The target was the Holliday junction branch migration complex subunit RuvA from Campylobacter jejuni.

Target sequence: MVVGIEGIITKKEPTFIIVKCASGLSYGIFISLFCSAKIQTQEKHEFFITQIIKEDSNKFYGFLDKDEQKMFEMLLKVNGVGANTAMAVCSSLDVNSFYKALSLGDESVLKKVPGIGPKSAKRIIVELSDTKTKLENVSDDKSEALAALLTLGFKQEKIISVLASAQATGTSELIKEALKKLG

Starting antibody Fv, numbered sequentially along each chain: VH: QVQLVQSGAEVKKPGSSVKVSCKASGGTLSNLAFSWVRQAPGQGLEYLGWIILEFGDEKYNEKFKGRVTITADKSTSTAYMELSSLRSEDTAVYYCARTDDEDIALVYLLEYWGQGTMVTVSS VL: DVVMTQSPLSLPVTLGQPASISCRSSQSLLDFGGDTKLYWFQQRPGQSPRRLIYKASNRDSGVPDRFSGSGSGTDFTLKISRVEAEDVGVYYCMQGLEDPATFGQGTKLEIK

Predicted structure:
Amino acid sequence: MVVGIEGIITKKEPTFIIVKCASGLSYGIFISLFCSAKIQTQEKHEFFITQIIKEDSNKFYGFLDKDEQKMFEMLLKVNGVGANTAMAVCSSLDVNSFYKALSLGDESVLKKVPGIGPKSAKRIIVELSDTKTKLENVSDDKSEALAALLTLGFKQEKIISVLASAQATGTSELIKEALKKLG
Amino acid sequence: QVQLVQSGAEVKKPGSSVKVSCKASGGTLSNLAFSWVRQAPGQGLEYLGWIILEFGDEKYNEKFKGRVTITADKSTSTAYMELSSLRSEDTAVYYCARTDDEDIALVYLLEYWGQGTMVTVSS
Amino acid sequence: DVVMTQSPLSLPVTLGQPASISCRSSQSLLDFGGDTKLYWFQQRPGQSPRRLIYKASNRDSGVPDRFSGSGSGTDFTLKISRVEAEDVGVYYCMQGLEDPATFGQGTKLEIK
């Protein structure tokens, strides 16, 4: 399975690129509109790859940001959400806006995504609002803060809830912010 | 294979309403969408709307604004299309069609079609 | 609404000869997942429509290999390599990218 591709962008369309690697191989990669806005032809980039193989297709989805890749893969786990819908969400919401919508239960933001109706938006929010799932797809700083707060004796569900909405950056500052809310 | 069986032909007066049923059998996917398409005599195909059985999401062609209602009964795997305030130009064969896919954005695959239901609107 | 334009609207063909039907969309039919949302249907006289081709080029199960779909972006073609008597009917292209789905006008294929 392919997990990463590095090379020079030789062709670019709004949501599709061709990357020529040092090996001489060229790969077609589907990308979000946010990713597309950050790259140009003739540039060298490294992409995280999610490969999806079906009986009638073999497609690469590429991301510059590991957090965007995690968002895409998290969306794919929702019943009724395939690659088209997941990439539509990734092209409509950045990572921070997506996780904010999940933490606030704000289905109105997802309803604006092409192909997502009101009941599907609500279902996506409900299925992805599992606090454990949110933290599996966030930074190492939040993982370290979780471990530290567990050592201090706080309950896991409370810690995850507080950290999912935390604004601070860095492990130390996340712990300080969380202690104020847990206390 | 998925089979779609529609209710029988109907003759209606202008101003009344009609409700056509479409029962699915076979198939095992949870994300079943029912689409409704009509064809006036000697004319092409015209899309009416859809419903996703599992989730209840629905969408209508704005041309039929306020006149079409699409519903579904998950327990019987049956979709319904109701058209109100009937006019003579609503005389058509009404088809249900369905897809067997896991993505909510793929409701338009129209892989399986019902036999059609003739609705005649005459005074 | 996305406008789908077919040509020709009437297609008389000699039995055993090739046939080609063109379909043009008013916008690209490529979705975010990399699928082209273009579909071809056949409606034989007195029958319900039957899907022949999905996602521009994929032949449905049970469809003879003399049928093929091609094209990308906005320009699409359905080809029949050798027309048989059973191919008589009306052929429709459809876009499934934007709500509502829209059909081409239809192409009536007849044997000369």

All structures and binding effects described here were computed, and none was measured.

## Candidate 1

The edits were VH S30->R, F55->L and D103->S. VH S30 had grazed target N79, VH F55 had rested against target G80 and R123, and VH D103 had hydrogen-bonded to target T85 and the G82 backbone. Once they were introduced, the predicted interaction weakened.

The binder shifted, and only VH L55 of the new residues held steady contacts, with target G80 and R123. Losing the aspartate's bonds was a plausible cause, though not an isolated one.

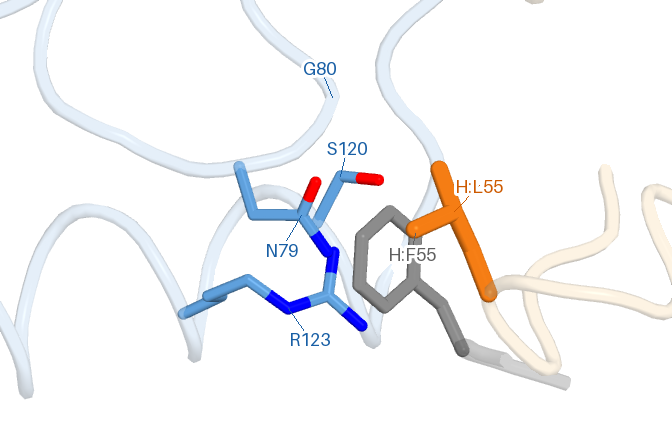
VH F55->L near target N79, G80, S120 and R123, with the old side chain gray, the new one orange and target residues blue. The close-ups each come from a single predicted structure, whose polar contacts are dashed; the discussion ignores those that don't recur across predictions.

## Candidate 2

VH I104->H came with VL L30->F and G34->L. VH I104 had lain against target G80, bonding backbone to backbone. VL L30 had brushed target T15, and the VL G34 backbone had bonded to target K59. Predicted affinity turned out far lower.

No reliable binding arrangement emerged, and the blame could not be divided among the edits.

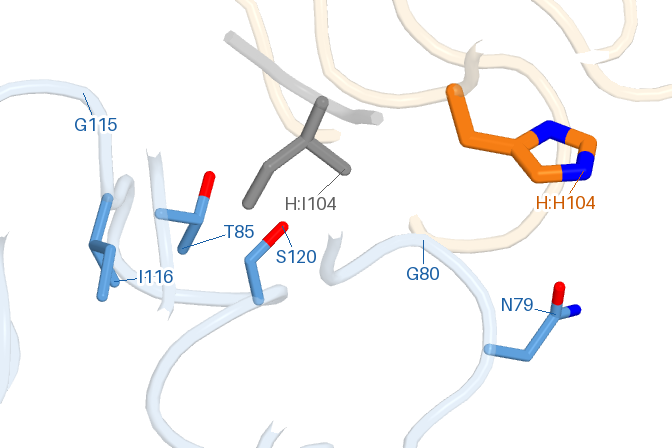
VH I104->H, overlaid on the earlier pose, near target G80, T85 and I116.

## Candidate 3

VH I104->V shortened the side chain lying against target G80. The computed verdict for binding was impairment.

Valine kept both the backbone bond and the packing, so the contacts did not explain the loss. Isoleucine's extra carbon may simply have filled the space better.

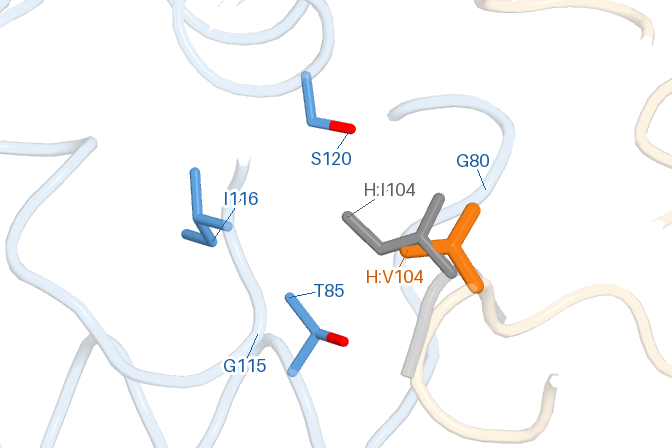
VH I104->V among target G80, T85, G115, I116 and S120.

## Candidate 4

VH S30->D and G56->Q accompanied VL F32->R. The old VH residues had skimmed target N79 and K119, respectively, while VL F32 had nestled among target T15, L33, M87, A88 and S91. Relative to the best design so far, this candidate was predicted to bind far worse.

VH D30 made no lasting contact, the VH Q56 backbone bonded to target K119, and VL R32 only grazed target L33, S91 and S92. A charge probably suited this largely nonpolar patch poorly, although the other edits may have contributed.

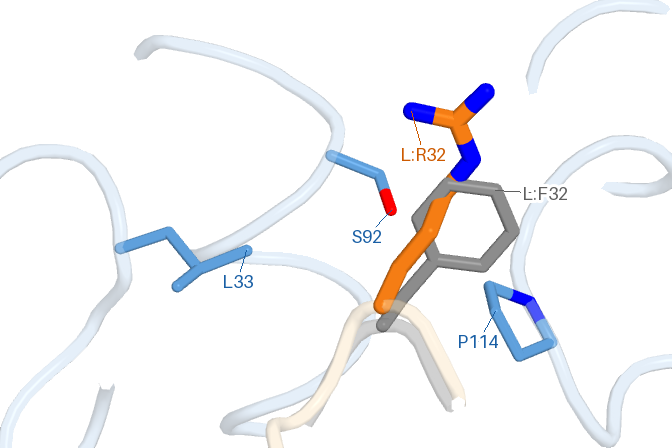
VL F32->R near target L33, S92 and P114, with the old binder overlaid on the new pose.

## Candidate 5

VL D35->N replaced an aspartate that formed a salt bridge with target K59. Once it was introduced, the modelled interaction weakened sharply.

The binder could no longer be placed with confidence. Asparagine is nearly the same size but neutral, so the charge was probably what mattered.

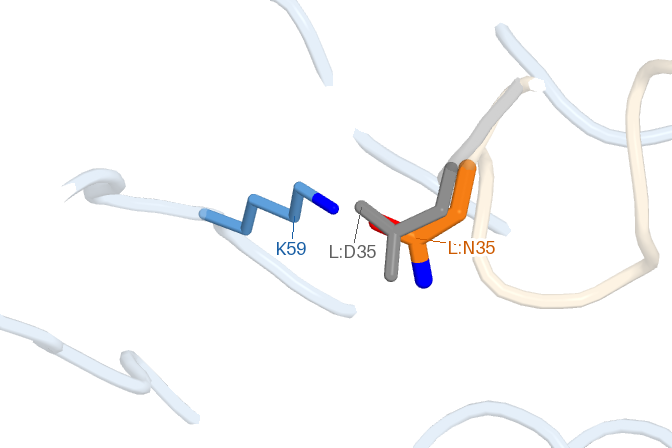
VL D35->N, overlaid on the earlier pose, beside target K59.

## Candidate 6

VL F32->M exchanged the ring lying among target T15, L33, M87, A88 and S91 for a flexible chain. Predicted affinity turned out lower.

Methionine kept the backbone bond to target N84 and most of the packing, but lost target T15. The broad ring probably covered the patch more completely.

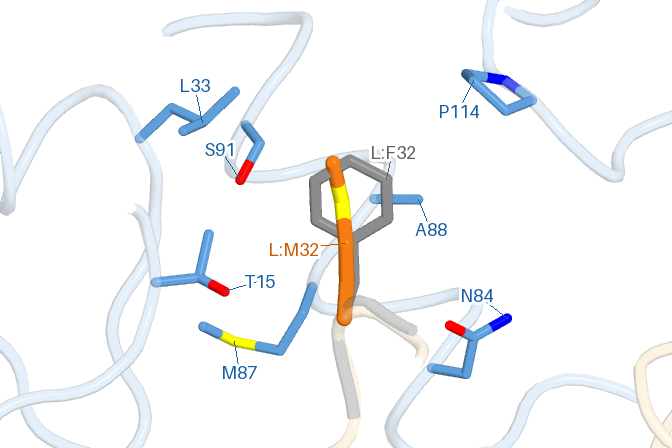
VL F32->M among target T15, L33, M87, A88 and S91.

## Candidate 7

The edits were VH G56->Q, D57->N and A105->S. VH G56 had brushed target K119, and VH A105 target N84 and T85. VH D57 had hydrogen-bonded to the backbone of target K119 and S120 and to the S120 side chain. The computed verdict was severe impairment.

No dependable pose was found. Aspartate suits the exposed backbone NH groups at the start of a helix, so neutralizing it may have hurt, though that edit was not tested alone.

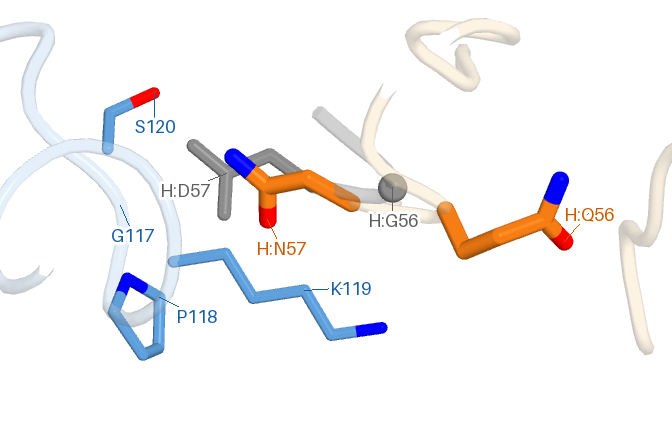
VH D57->N and G56->Q, overlaid on the earlier pose, beside target G117 to S120.

## Candidate 8

VH D101->S, V107->K and Y108->P changed CDR-H3 residues that had no stable contact with the target. Relative to the best design so far, this candidate was predicted to bind better, and its edits were carried forward.

The new residues made no stable contact either. Elsewhere, VH A105 settled against target G115, and VL G34 lost its bond to target K59. An indirect effect on loop shape or charge was possible, but no single edit could be credited.

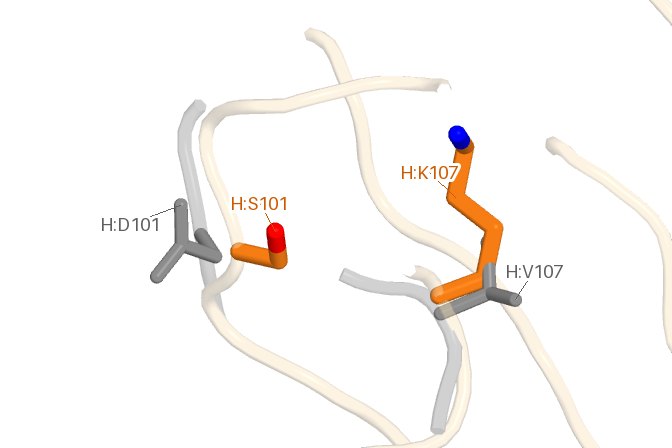
VH V107->K and D101->S, with no target residue near enough to draw.

## Candidate 9

VH A105->Y put an aromatic ring where a methyl group had touched target G115. Once it was introduced, the predicted interaction weakened greatly.

The binder's placement became uncertain, probably because tyrosine needed more room than the site offered.

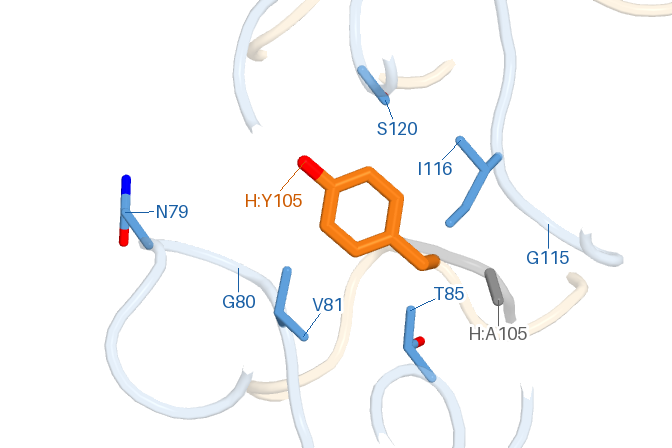
VH A105->Y near target G80, T85, G115 and I116.

## Candidate 10

VH F55->G removed the ring resting on target R123. Predicted affinity turned out about unchanged, and the edit was not kept.

Glycine only grazed target K119 and R123, suggesting that the ring's contact had contributed little overall.

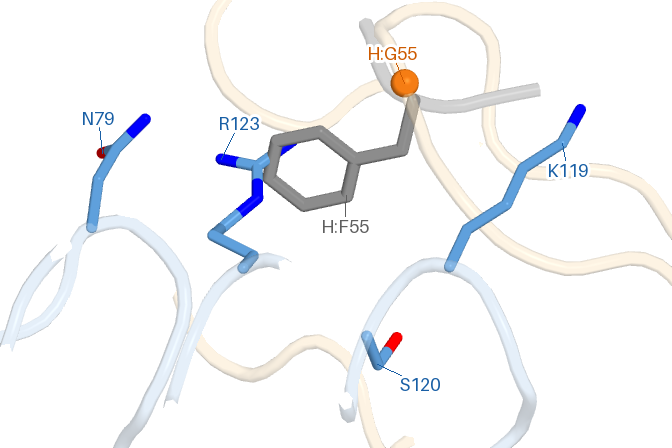
VH F55->G near target N79, K119, S120 and R123.

## Candidate 11

VH G56->A and L106->F came with VL G33->L. The old VH residues had lightly touched target K119 and N84, respectively, and the VL G33 backbone had bonded to target Y61. The computed verdict was a large impairment.

The complex had no trustworthy pose. Every edit added bulk, so crowding was plausible at any of these sites.

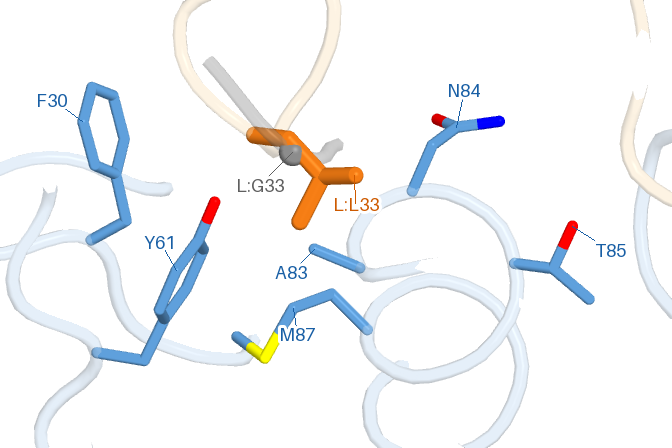
VL G33->L, overlaid on the earlier pose, near target F30, Y61, N84 and M87.

## Candidate 12

VH I104->Q placed an amide at the position that packed against target G80 and bonded to its backbone. Relative to the best design so far, it was expected to bind far worse.

No convincing pose remained. Together with the valine result, this suggested a need for a nonpolar side chain of isoleucine's size and shape.

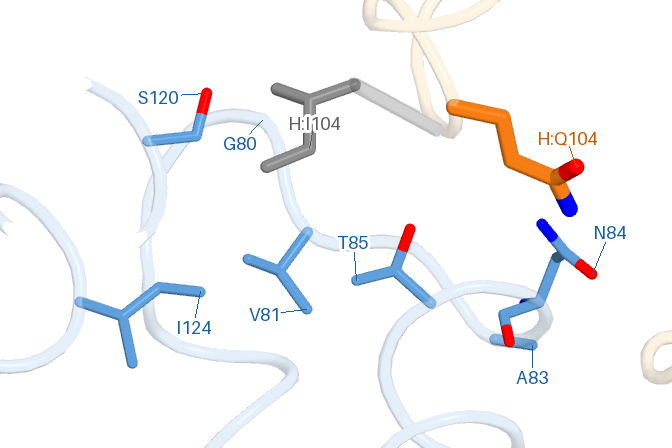
VH I104->Q, overlaid on the earlier pose, near target G80, V81, T85 and I124.

## Candidate 13

VH D57->H and I104->Q were combined with VL N58->R. VH D57 had bonded to target K119 and S120, VH I104 had held target G80, and VL N58 had skimmed target D56. Once these edits were introduced, the modelled interaction weakened drastically.

The new contacts could not be read reliably. The glutamine edit had been damaging alone and could have accounted for the result, leaving the other edits' effects unknown.

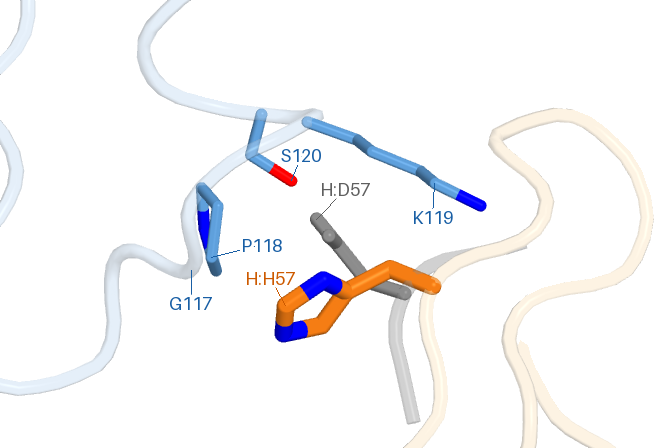
VH D57->H, overlaid on the earlier pose, beside target G117 to S120.

## Candidate 14

VL G33->L, on its own, replaced the glycine whose backbone bonded to target Y61. Predicted affinity turned out much lower.

Leucine lay against target T15, L33 and A88, the patch used by VL F32. Other contacts appeared, but VH I104, VH A105 and VL D31 lost packing. Glycine probably allowed a loop shape that leucine could not keep.

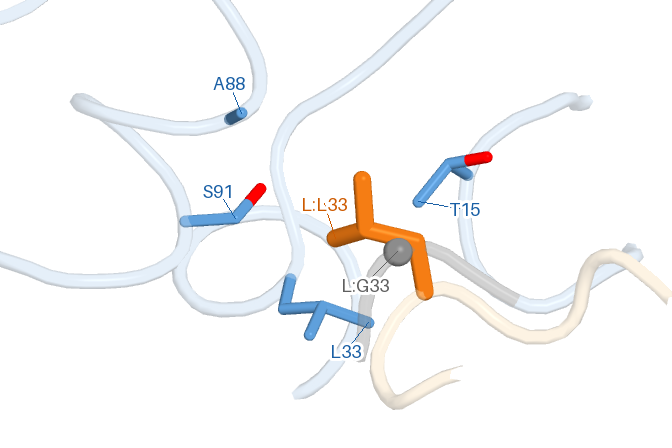
VL G33->L near target T15, L33, A88 and S91, with the old binder overlaid on the new pose.

## Candidate 15

VH L106->S changed a leucine that had only brushed target N84. The computed verdict was improvement, and the edit was carried forward.

Serine hydrogen-bonded to target N84, and VH D103 gained packing against the same residue. A small hydroxyl probably matched that polar amide better than a bulky hydrocarbon did.

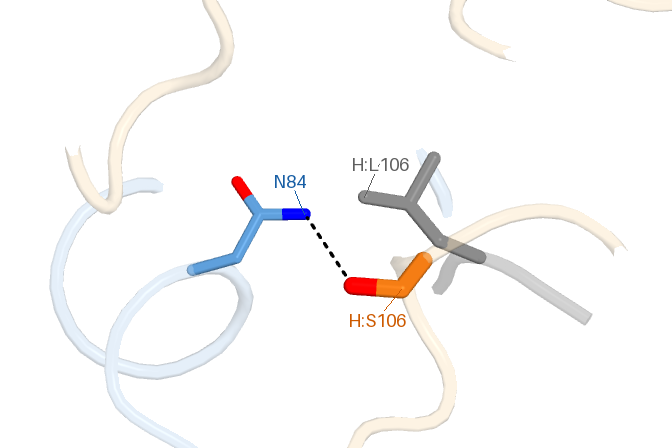
VH L106->S beside target N84.

## Candidate 16

VH S30->K and P108->Y, which restored the original tyrosine, came with VL K37->Q. Neither old VH residue had a persistent target contact, and VL K37 had grazed target N84. Relative to the best design so far, this candidate was predicted to bind better, and its edits were kept.

None of the new residues touched the target steadily. VH D103 gained a bond to the target A83 backbone, while VH A105 left target G115. The contacts did not reveal which edit helped.

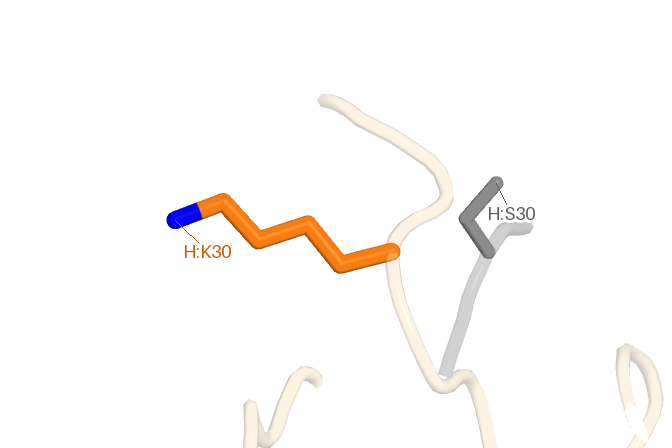
VH S30->K, with no target residue near enough to draw.

## Candidate 17

The edits were VH I104->Q, VH A105->N and VL D31->L. VH I104 had lain against target G80 and T85, VH A105 had touched target T85 and bonded to it through its own backbone, and VL D31 had bonded to target N84. Once they were introduced, the predicted interaction weakened severely.

The binder found no well-defined position. Again the glutamine could have sufficed, so little could be inferred about the other edits.

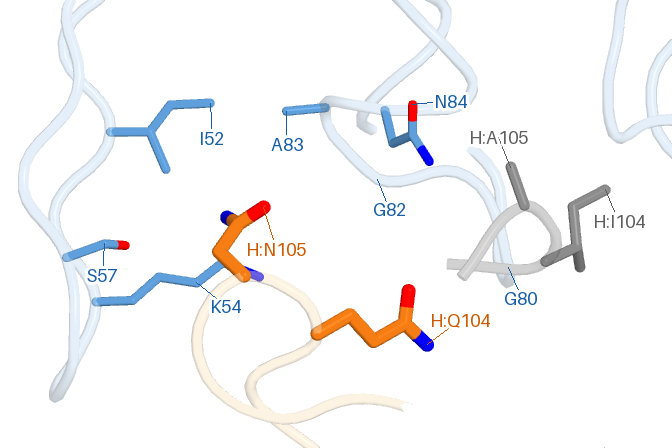
VH I104->Q and A105->N, overlaid on the earlier pose, near target G80, G82, A83 and N84.

## The resulting design

Candidate 16 was the best overall and was predicted to bind far better than the start, with a confidently modelled interface. It carried VH S30->K, D101->S, L106->S and V107->K, plus VL K37->Q.

Final sequence: VH: QVQLVQSGAEVKKPGSSVKVSCKASGGTLKNLAFSWVRQAPGQGLEYLGWIILEFGDEKYNEKFKGRVTITADKSTSTAYMELSSLRSEDTAVYYCARTDSEDIASKYLLEYWGQGTMVTVSS VL: DVVMTQSPLSLPVTLGQPASISCRSSQSLLDFGGDTQLYWFQQRPGQSPRRLIYKASNRDSGVPDRFSGSGSGTDFTLKISRVEAEDVGVYYCMQGLEDPATFGQGTKLEIK

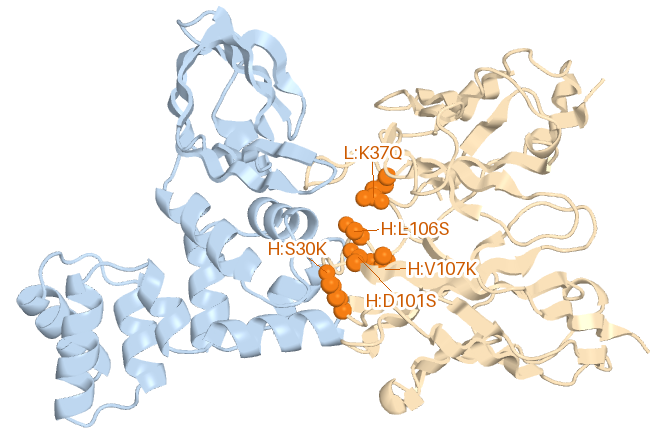
The whole final complex, with the target pale blue, the binder pale orange and side chains that differ from the start as orange spheres.

## What the predictions favored

In CDR-H3, the predictions favored isoleucine at VH 104 against target G80 and T85, a small residue at VH 105, and serine at VH 106 to bond with target N84. Aspartates at VH 103 and VH 57 bonded to the starts of target helices, at A83 to T85 and at K119 and S120, respectively, although neither was edited alone. The ring at VH 55 appeared dispensable.

In CDR-L1, they favored an aromatic ring at VL 32 for the patch around target L33 and M87, glycine at VL 33, and a negative charge at VL 35 facing target K59, with VL D31 bonding to target N84.

The changes to avoid were bulk at VH 105 or VL 33, a shorter or polar side chain at VH 104, and loss of the VL 32 ring or the VL 35 charge. Every predicted gain came from leaving this core intact and editing residues that had little or no contact with the target.